Student: How does a nanobody grip a site where charged and polar side chains sit among small hydrophobic patches, spread over helices, a short loop and a strand? The target is a thiamine-binding protein domain-containing protein from Methylothermaceae.

Target sequence: MQIQVEFSIVPIGGDPHLARDIARCQQILLEHGLHVELHAMGTNIEGDWDTVMTAIRACHQALHQAGRPRLYGVLKIVSAGDGEKPFEDKVNRVQQFMVAGAD

Starting nanobody: ELQLVESGGGLVQAGGSLTVSCAASGFEIDLYPNGWSRQAPGKERELVAGILPDGSTRYADTVKGRFTISRDNAKNTLYLQMNSLKPEDTAMYYCARLMLDRRSGELHPAYWGQGTQVTVSG

The predicted pose of the binder on its target:
């Protein structure tokens, strides 16, 4: 089952500079063959349900092994039946209406 | 610290069987794609077997039906059972943590062990 996920992971306590943690998670997600788009509030992921969830678990374990004892994660999940459009199609639709003018 | 340590290589007569194993540390093997590559003298490395986190397996055509990849998650250990060995199977066998390329769907080694030599005589 294909899903779209907005994923965030925030260490609780310790060094507040998260760039290395985020980079490590990005690499793990890519190593699982997932479509990944980083943004200011988290990461958009598209892929198979089991693959996405496995990769997210791998991210948590990697950060714990790197010395982050507690992590706060948020997952927003979209799942859809046949014919549902991916993120990129939805953005293109909004842009098309913006160009076509105000109704 | 990520480590992959192969063992179980040796000399085997053609038609024989051998199992090589790989002890992994620094990551859980069921959370990543893993596999076995080999390199014969003067040849490029070839991925011969892979296992995905979901347990699905892939094999090179040259070993399909003869080699079986498996893992023991409790021991964090990867195995390659090699049956019906041929002289052309002679190579250094490397355990690897793999990455899955989204565009091609191919598995590519990301990290390698030191290797274990398999020599098939006859």
């Amino acid at each position: 089952m294909q899903i779209q996920v907005e994923f965030s992971i925030v260490p609780i306590g310790g060094d507040p500079h998260l760039a290395r943690d985020i980079a490590r998670c990005q690499q793990i997600l890519l190593e699982h063959g997932l479509h990944v788009e980083l943004h200011a509030m988290g990461t958009n992921i598209e892929g198979d349900w089991d693959t996405v969830m496995t990769a997210i678990r791998a991210c948590h374990q990697a950060l714990h092994q790197a010395g982050r004892p507690r992590l706060y994660g948020v997952l927003k999940i979209v799942s859809a039946g046949d014919g549902e459009k991916p993120f990129e199609d939805k953005v293109n639709r909004v842009q098309q209406f913006m160009v076509a003018g105000a109704d | 610290e990520l480590q992959l340590v192969e063992s179980g290589g040796g000399l085997v007569q053609a038609g024989g069987s051998l199992t090589v194993s790989c002890a992994a540390s620094g990551f859980e093997i069921d959370l990543y794609p893993n596999g076995w590559s080999r390199q014969a003298p003067g040849k490029e490395r070839e991925l011969v077997a892979g296992i995905l986190p979901d347990g699905s397996t892939r094999y090179a055509d040259t070993v399909k039906g003869r080699f079986t990849i498996s893992r023991d998650n409790a021991k964090n250990t990867l195995y390659l059972q090699m049956n019906s060995l041929k002289p052309e199977d002679t190579a250094m066998y490397y355990c690897a943590r793999l990455m899955l390329d989204r565009r091609s769907g191919e598995l590519h080694p990301a990290y390698w062990g030191q290797g274990t030599q398999v020599t098939v005589s006859g």

Tutor: It has to satisfy polar groups while fitting against the nonpolar surface between them. All structures and outcomes here are computed predictions, not measurements. Numbering is sequential along each chain, without an antibody scheme.

At the start, the binder's CDR1 meets the target's helices through E28, L31 and Y32, and P53 in CDR2 rests on target T54. In CDR3, R97 forms a salt bridge with target E31, while M99, L100 and R102 follow the target from E31 to H35.

Student: What does R102Y do in the binder's CDR3?

Tutor: R102Y ranks worse than the start, which remains the baseline. Arginine lies against target G33, L34 and H35. The mutant has no reliably predicted binding mode, so the cause is unclear.

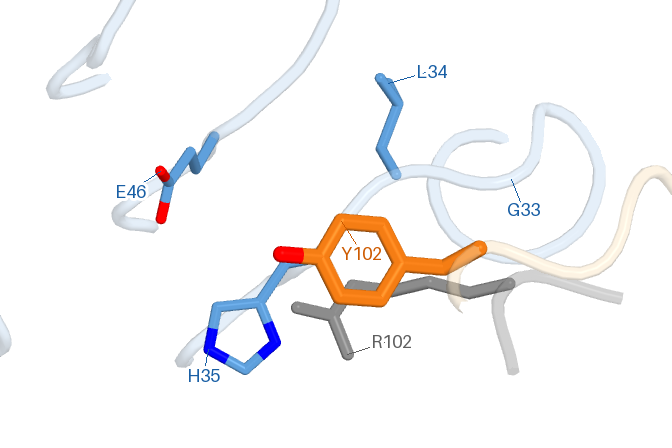
R102Y near target G33, L34 and H35, with the old side chain gray, the new one orange and target residues blue. Throughout, dashed lines are the polar contacts of just the one model drawn; the description keeps to bonds found in a majority of the models.

Student: And L31I, in CDR1?

Tutor: L31I is expected to reduce affinity sharply. Leucine sits against target R57 and A58 and makes a backbone hydrogen bond to H32, whereas the mutant cannot be placed with confidence. Isoleucine branches closer to the backbone, which may spoil the fit.

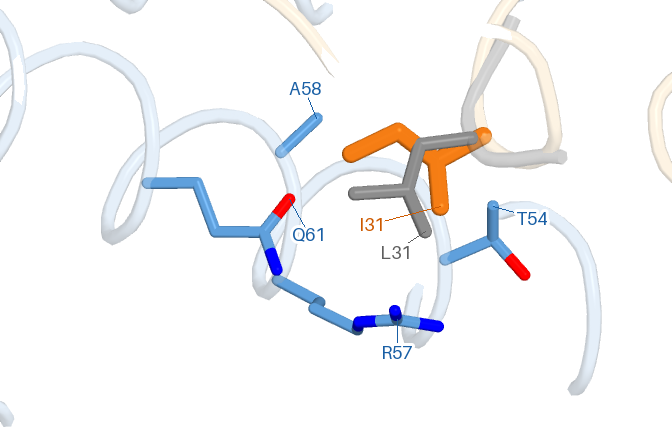
L31I beside target T54, R57, A58 and Q61.

Student: What about M99W, in CDR3?

Tutor: This mutant ranks far worse. Methionine rests on target E31, and with tryptophan no dependable pose emerges. A large, rigid ring may not fit where a flexible chain does.

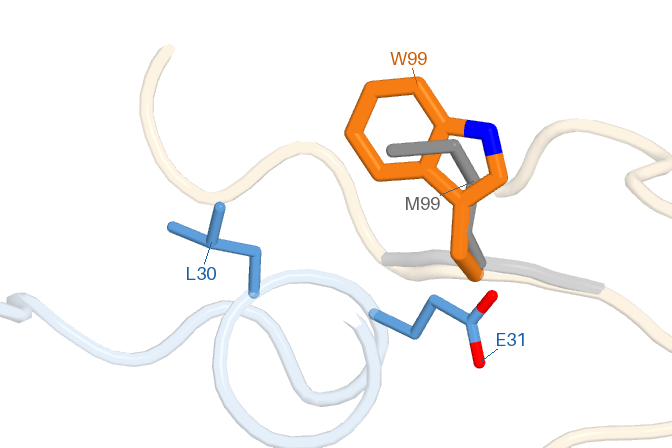
M99W, overlaid on the earlier design's pose, near target L30 and E31.

Student: How does A110L, also in CDR3, fare?

Tutor: A110L is expected to enhance affinity and becomes the baseline. Alanine makes no consistent target contact, but leucine reaches target E31. The longer side chain plausibly covers the nonpolar stem of that glutamate.

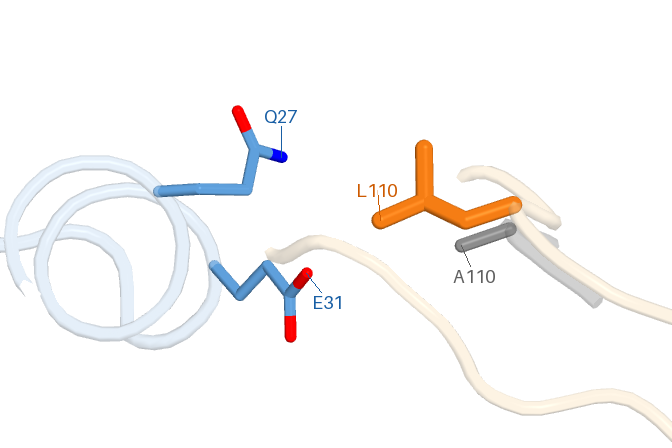
A110L beside target Q27 and E31.

Student: What happens with E28S, in CDR1?

Tutor: E28S ranks better, so the baseline now carries it along with A110L. In the A110L design, the glutamate only leans on target Q61, without its initial hydrogen bond there or its salt bridge to R57. Serine hydrogen-bonds to Q61, including through the backbone, and binder L31 gains contact with Q61 too. A small polar residue may let the loop settle closer to the helix.

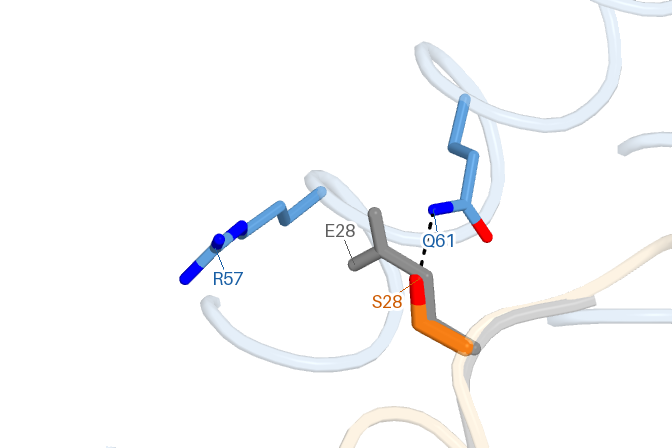
E28S beside target R57 and Q61.

Student: And its neighbour, with F27N?

Tutor: A large loss of affinity is predicted for F27N. Phenylalanine only grazes target Q61 and Q65. Asparagine adds a hydrogen bond to Q65, but binder R102 loses one that it makes to target H35 in the current baseline. The ring may support the shape of CDR1, a role that a new polar contact would not replace.

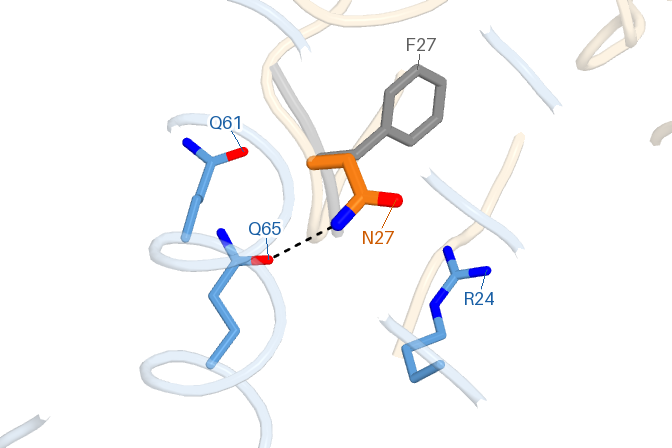
F27N with target R24, Q61 and Q65.

Student: What does R102Y do on this baseline?

Tutor: Here it ranks about the same and is not kept. Tyrosine preserves the packing against target G33, L34 and H35, though not the hydrogen bond to H35. Since this mutation ranks worse on the starting design, its effect seems to depend on the surrounding sequence.

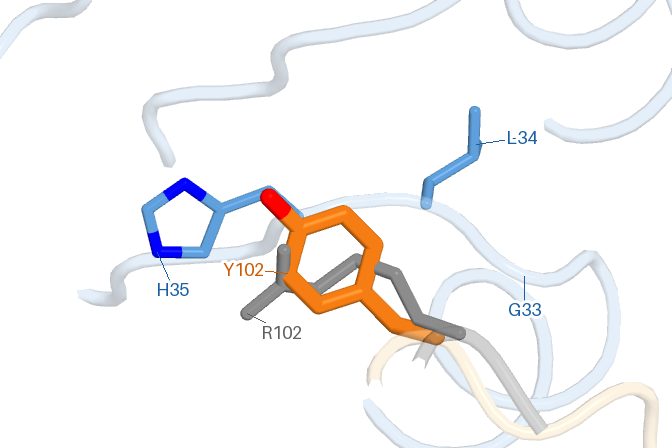
R102Y beside target G33, L34 and H35.

Student: How about F27H?

Tutor: F27H ranks far worse. Histidine brushes target Q61 and Q65 much as phenylalanine does, and binder R102 again loses its hydrogen bond to target H35. R102Y gives up that bond at no clear cost, so the smaller, more polar ring at position 27 is a likelier cause.

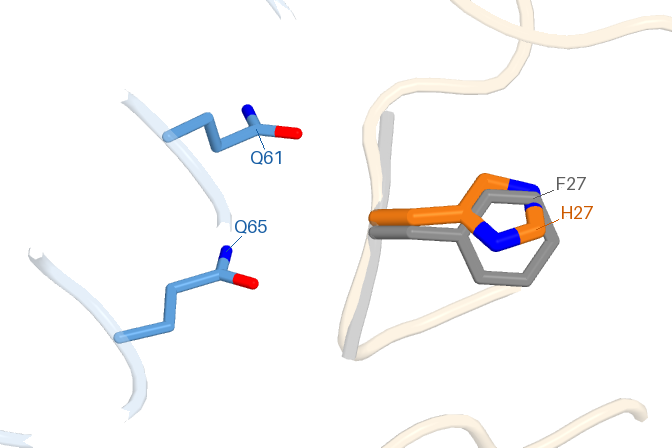
F27H near target Q61 and Q65.

Student: And R102T?

Tutor: That mutation is expected to reduce affinity greatly. Threonine hydrogen-bonds to the backbone of target G33 and L34, but packs against G33 alone and loses the bond to H35. Arginine and tyrosine both extend across G33 to H35, which suggests that coverage matters more here than added hydrogen bonds.

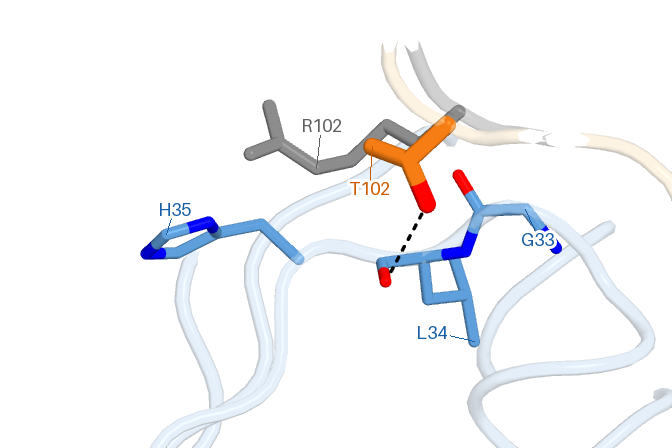
R102T beside target G33, L34 and H35.

Student: What does L31I do with serine at position 28?

Tutor: Once more it ranks far worse. The baseline leucine now touches target Q61 as well as R57 and A58, and keeps its backbone bond to H32, while the mutant's placement is uncertain. The two residues are isomers, so side-chain shape is probably what counts.

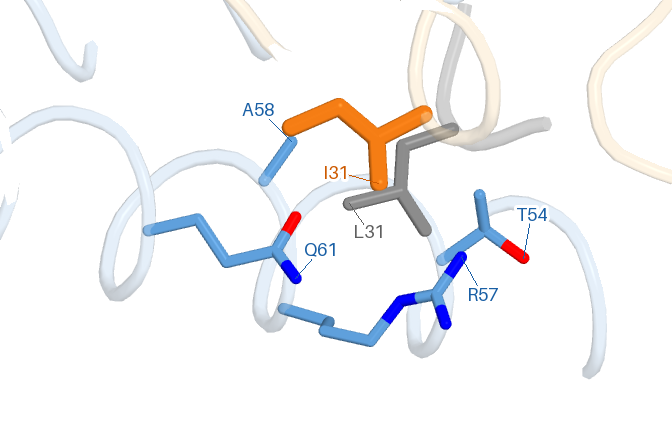
L31I with target T54, R57, A58 and Q61.

Student: What about G26N, in CDR1?

Tutor: Predicted affinity is essentially unchanged, and glycine stays. Either residue only skims target Q65, consistent with a position at the rim of the interface.

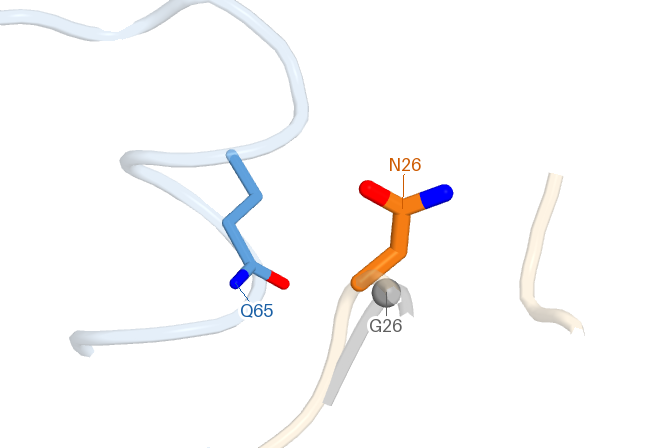
G26N near target Q65.

Student: And Y32E, in the same loop?

Tutor: Y32E ranks far worse. Tyrosine lies against target I28, H32 and A58, and the mutant yields no trustworthy pose. Glutamate removes the aromatic surface and would bring a charge to a largely nonpolar patch, where shedding water is likely to be costly.

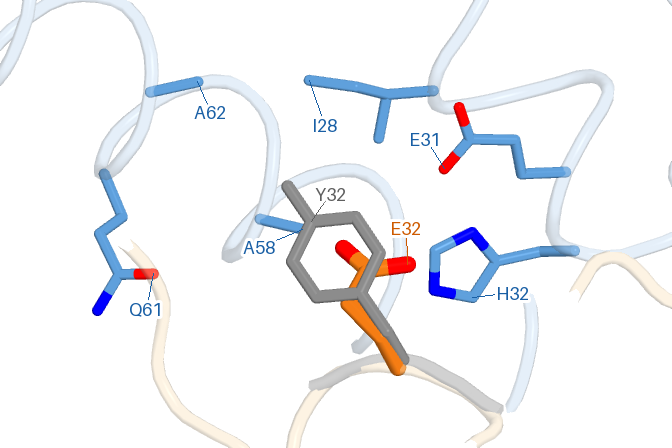
Y32E, overlaid on the earlier design's pose, among target residues including I28, H32 and A58.

Student: How does M99Y compare with the baseline?

Tutor: It is expected to reduce affinity substantially. Methionine's contact with target E31 gives way to an unresolved arrangement. Together with M99W, this suggests that bulky aromatics suit the position poorly.

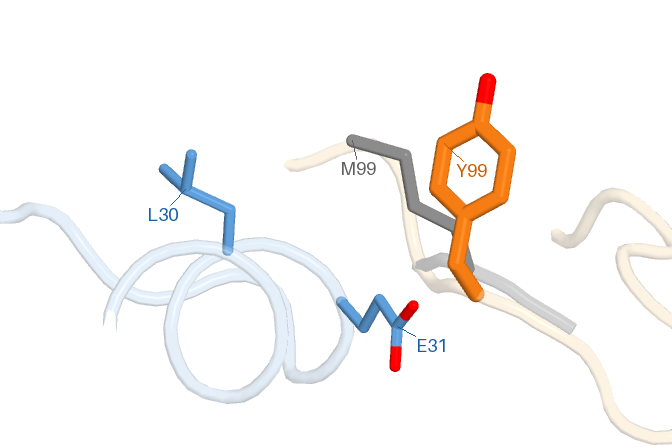
M99Y near target L30 and E31.

Student: What does F27I do?

Tutor: The F27I mutant ranks far worse. Isoleucine keeps a glancing contact with target Q61 but not Q65, and binder P33 gains contact with target H32. These small shifts do not explain the result. Considering asparagine and histidine as well, the loop may need a side chain that is both aromatic and hydrophobic.

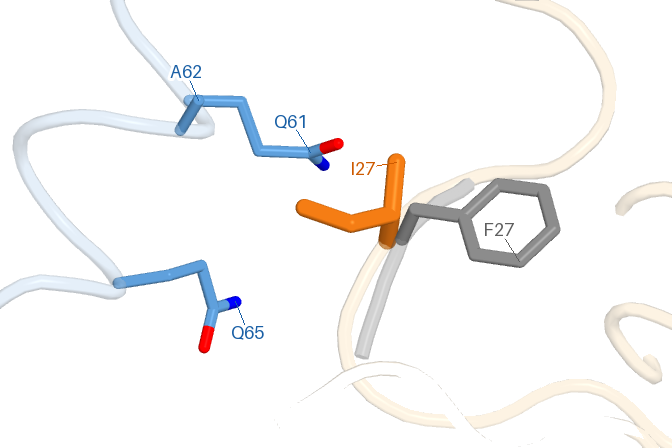
F27I near target Q61, A62 and Q65.

Student: And L100N, in CDR3?

Tutor: L100N ranks level with the baseline, which keeps leucine. Asparagine retains the main-chain hydrogen bonds to the backbone of target E31 and G33, and the packing against G33. Contact with target H32 goes, while binder M99 picks up target L30. The backbone pairing may matter more than the leucine side chain itself.

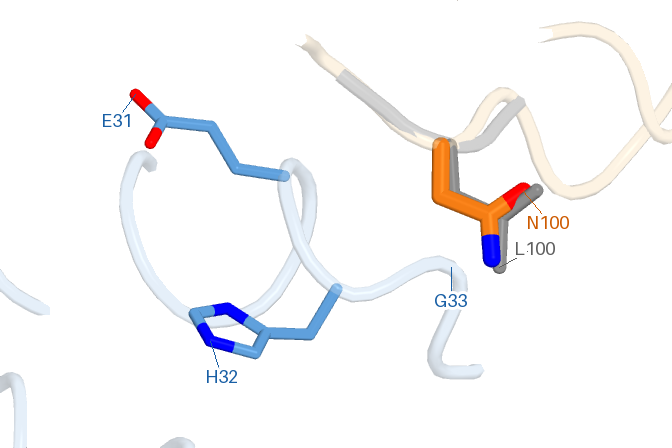
L100N beside target E31, H32 and G33.

Student: What about L100E?

Tutor: A steep drop in affinity is expected from L100E. Leucine's backbone pairing and its contacts with target H32 and G33 cannot be confirmed for glutamate, because the pose is unreliable. Neutral asparagine is tolerated, so negative charge near target E31 is a plausible cause.

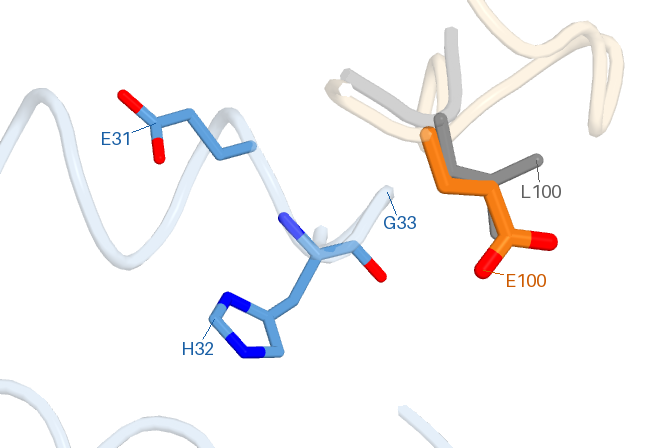
L100E, overlaid on the earlier design's pose, beside target E31, H32 and G33.

Student: Which design ranks best overall?

Tutor: The one carrying E28S and A110L. It ranks far better than the start, although its modelled interface is only moderately confident.

Final sequence: ELQLVESGGGLVQAGGSLTVSCAASGFSIDLYPNGWSRQAPGKERELVAGILPDGSTRYADTVKGRFTISRDNAKNTLYLQMNSLKPEDTAMYYCARLMLDRRSGELHPLYWGQGTQVTVSG

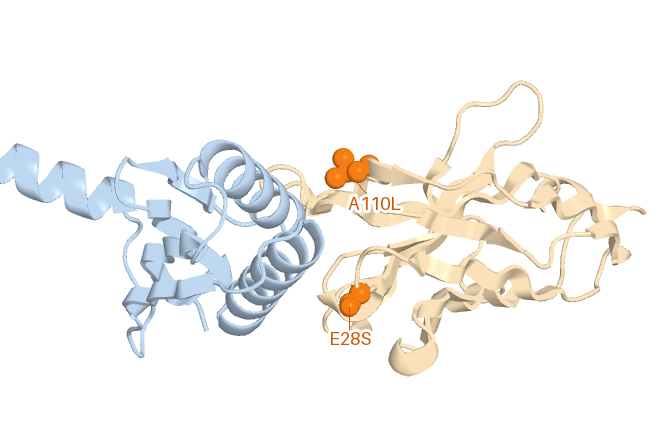
The whole final complex, with the target pale blue, the binder pale orange and the side chains of S28 and L110 as orange spheres.

Student: So what does this target want from a binder?

Tutor: In CDR1, the predictions favor a small hydrogen-bonding residue at 28 facing target Q61, leucine at 31 against R57, A58 and Q61, and tyrosine at 32 over I28, H32 and A58. They also favor phenylalanine at 27, however little it touches the target.

In CDR3, they favor surrounding target E31 with flexible methionine at 99 and leucine at 110. Position 100 pairs with the target backbone as either leucine or asparagine, and 102 does best with a side chain long enough to cover target G33 to H35. Binder R97 and P53 keep their contacts, but no mutant tests them.

The predictions argue against isoleucine at 31, bulky aromatics at 99, threonine at 102, glutamate at 32 or 100, and trading the ring at 27 for asparagine, histidine or isoleucine.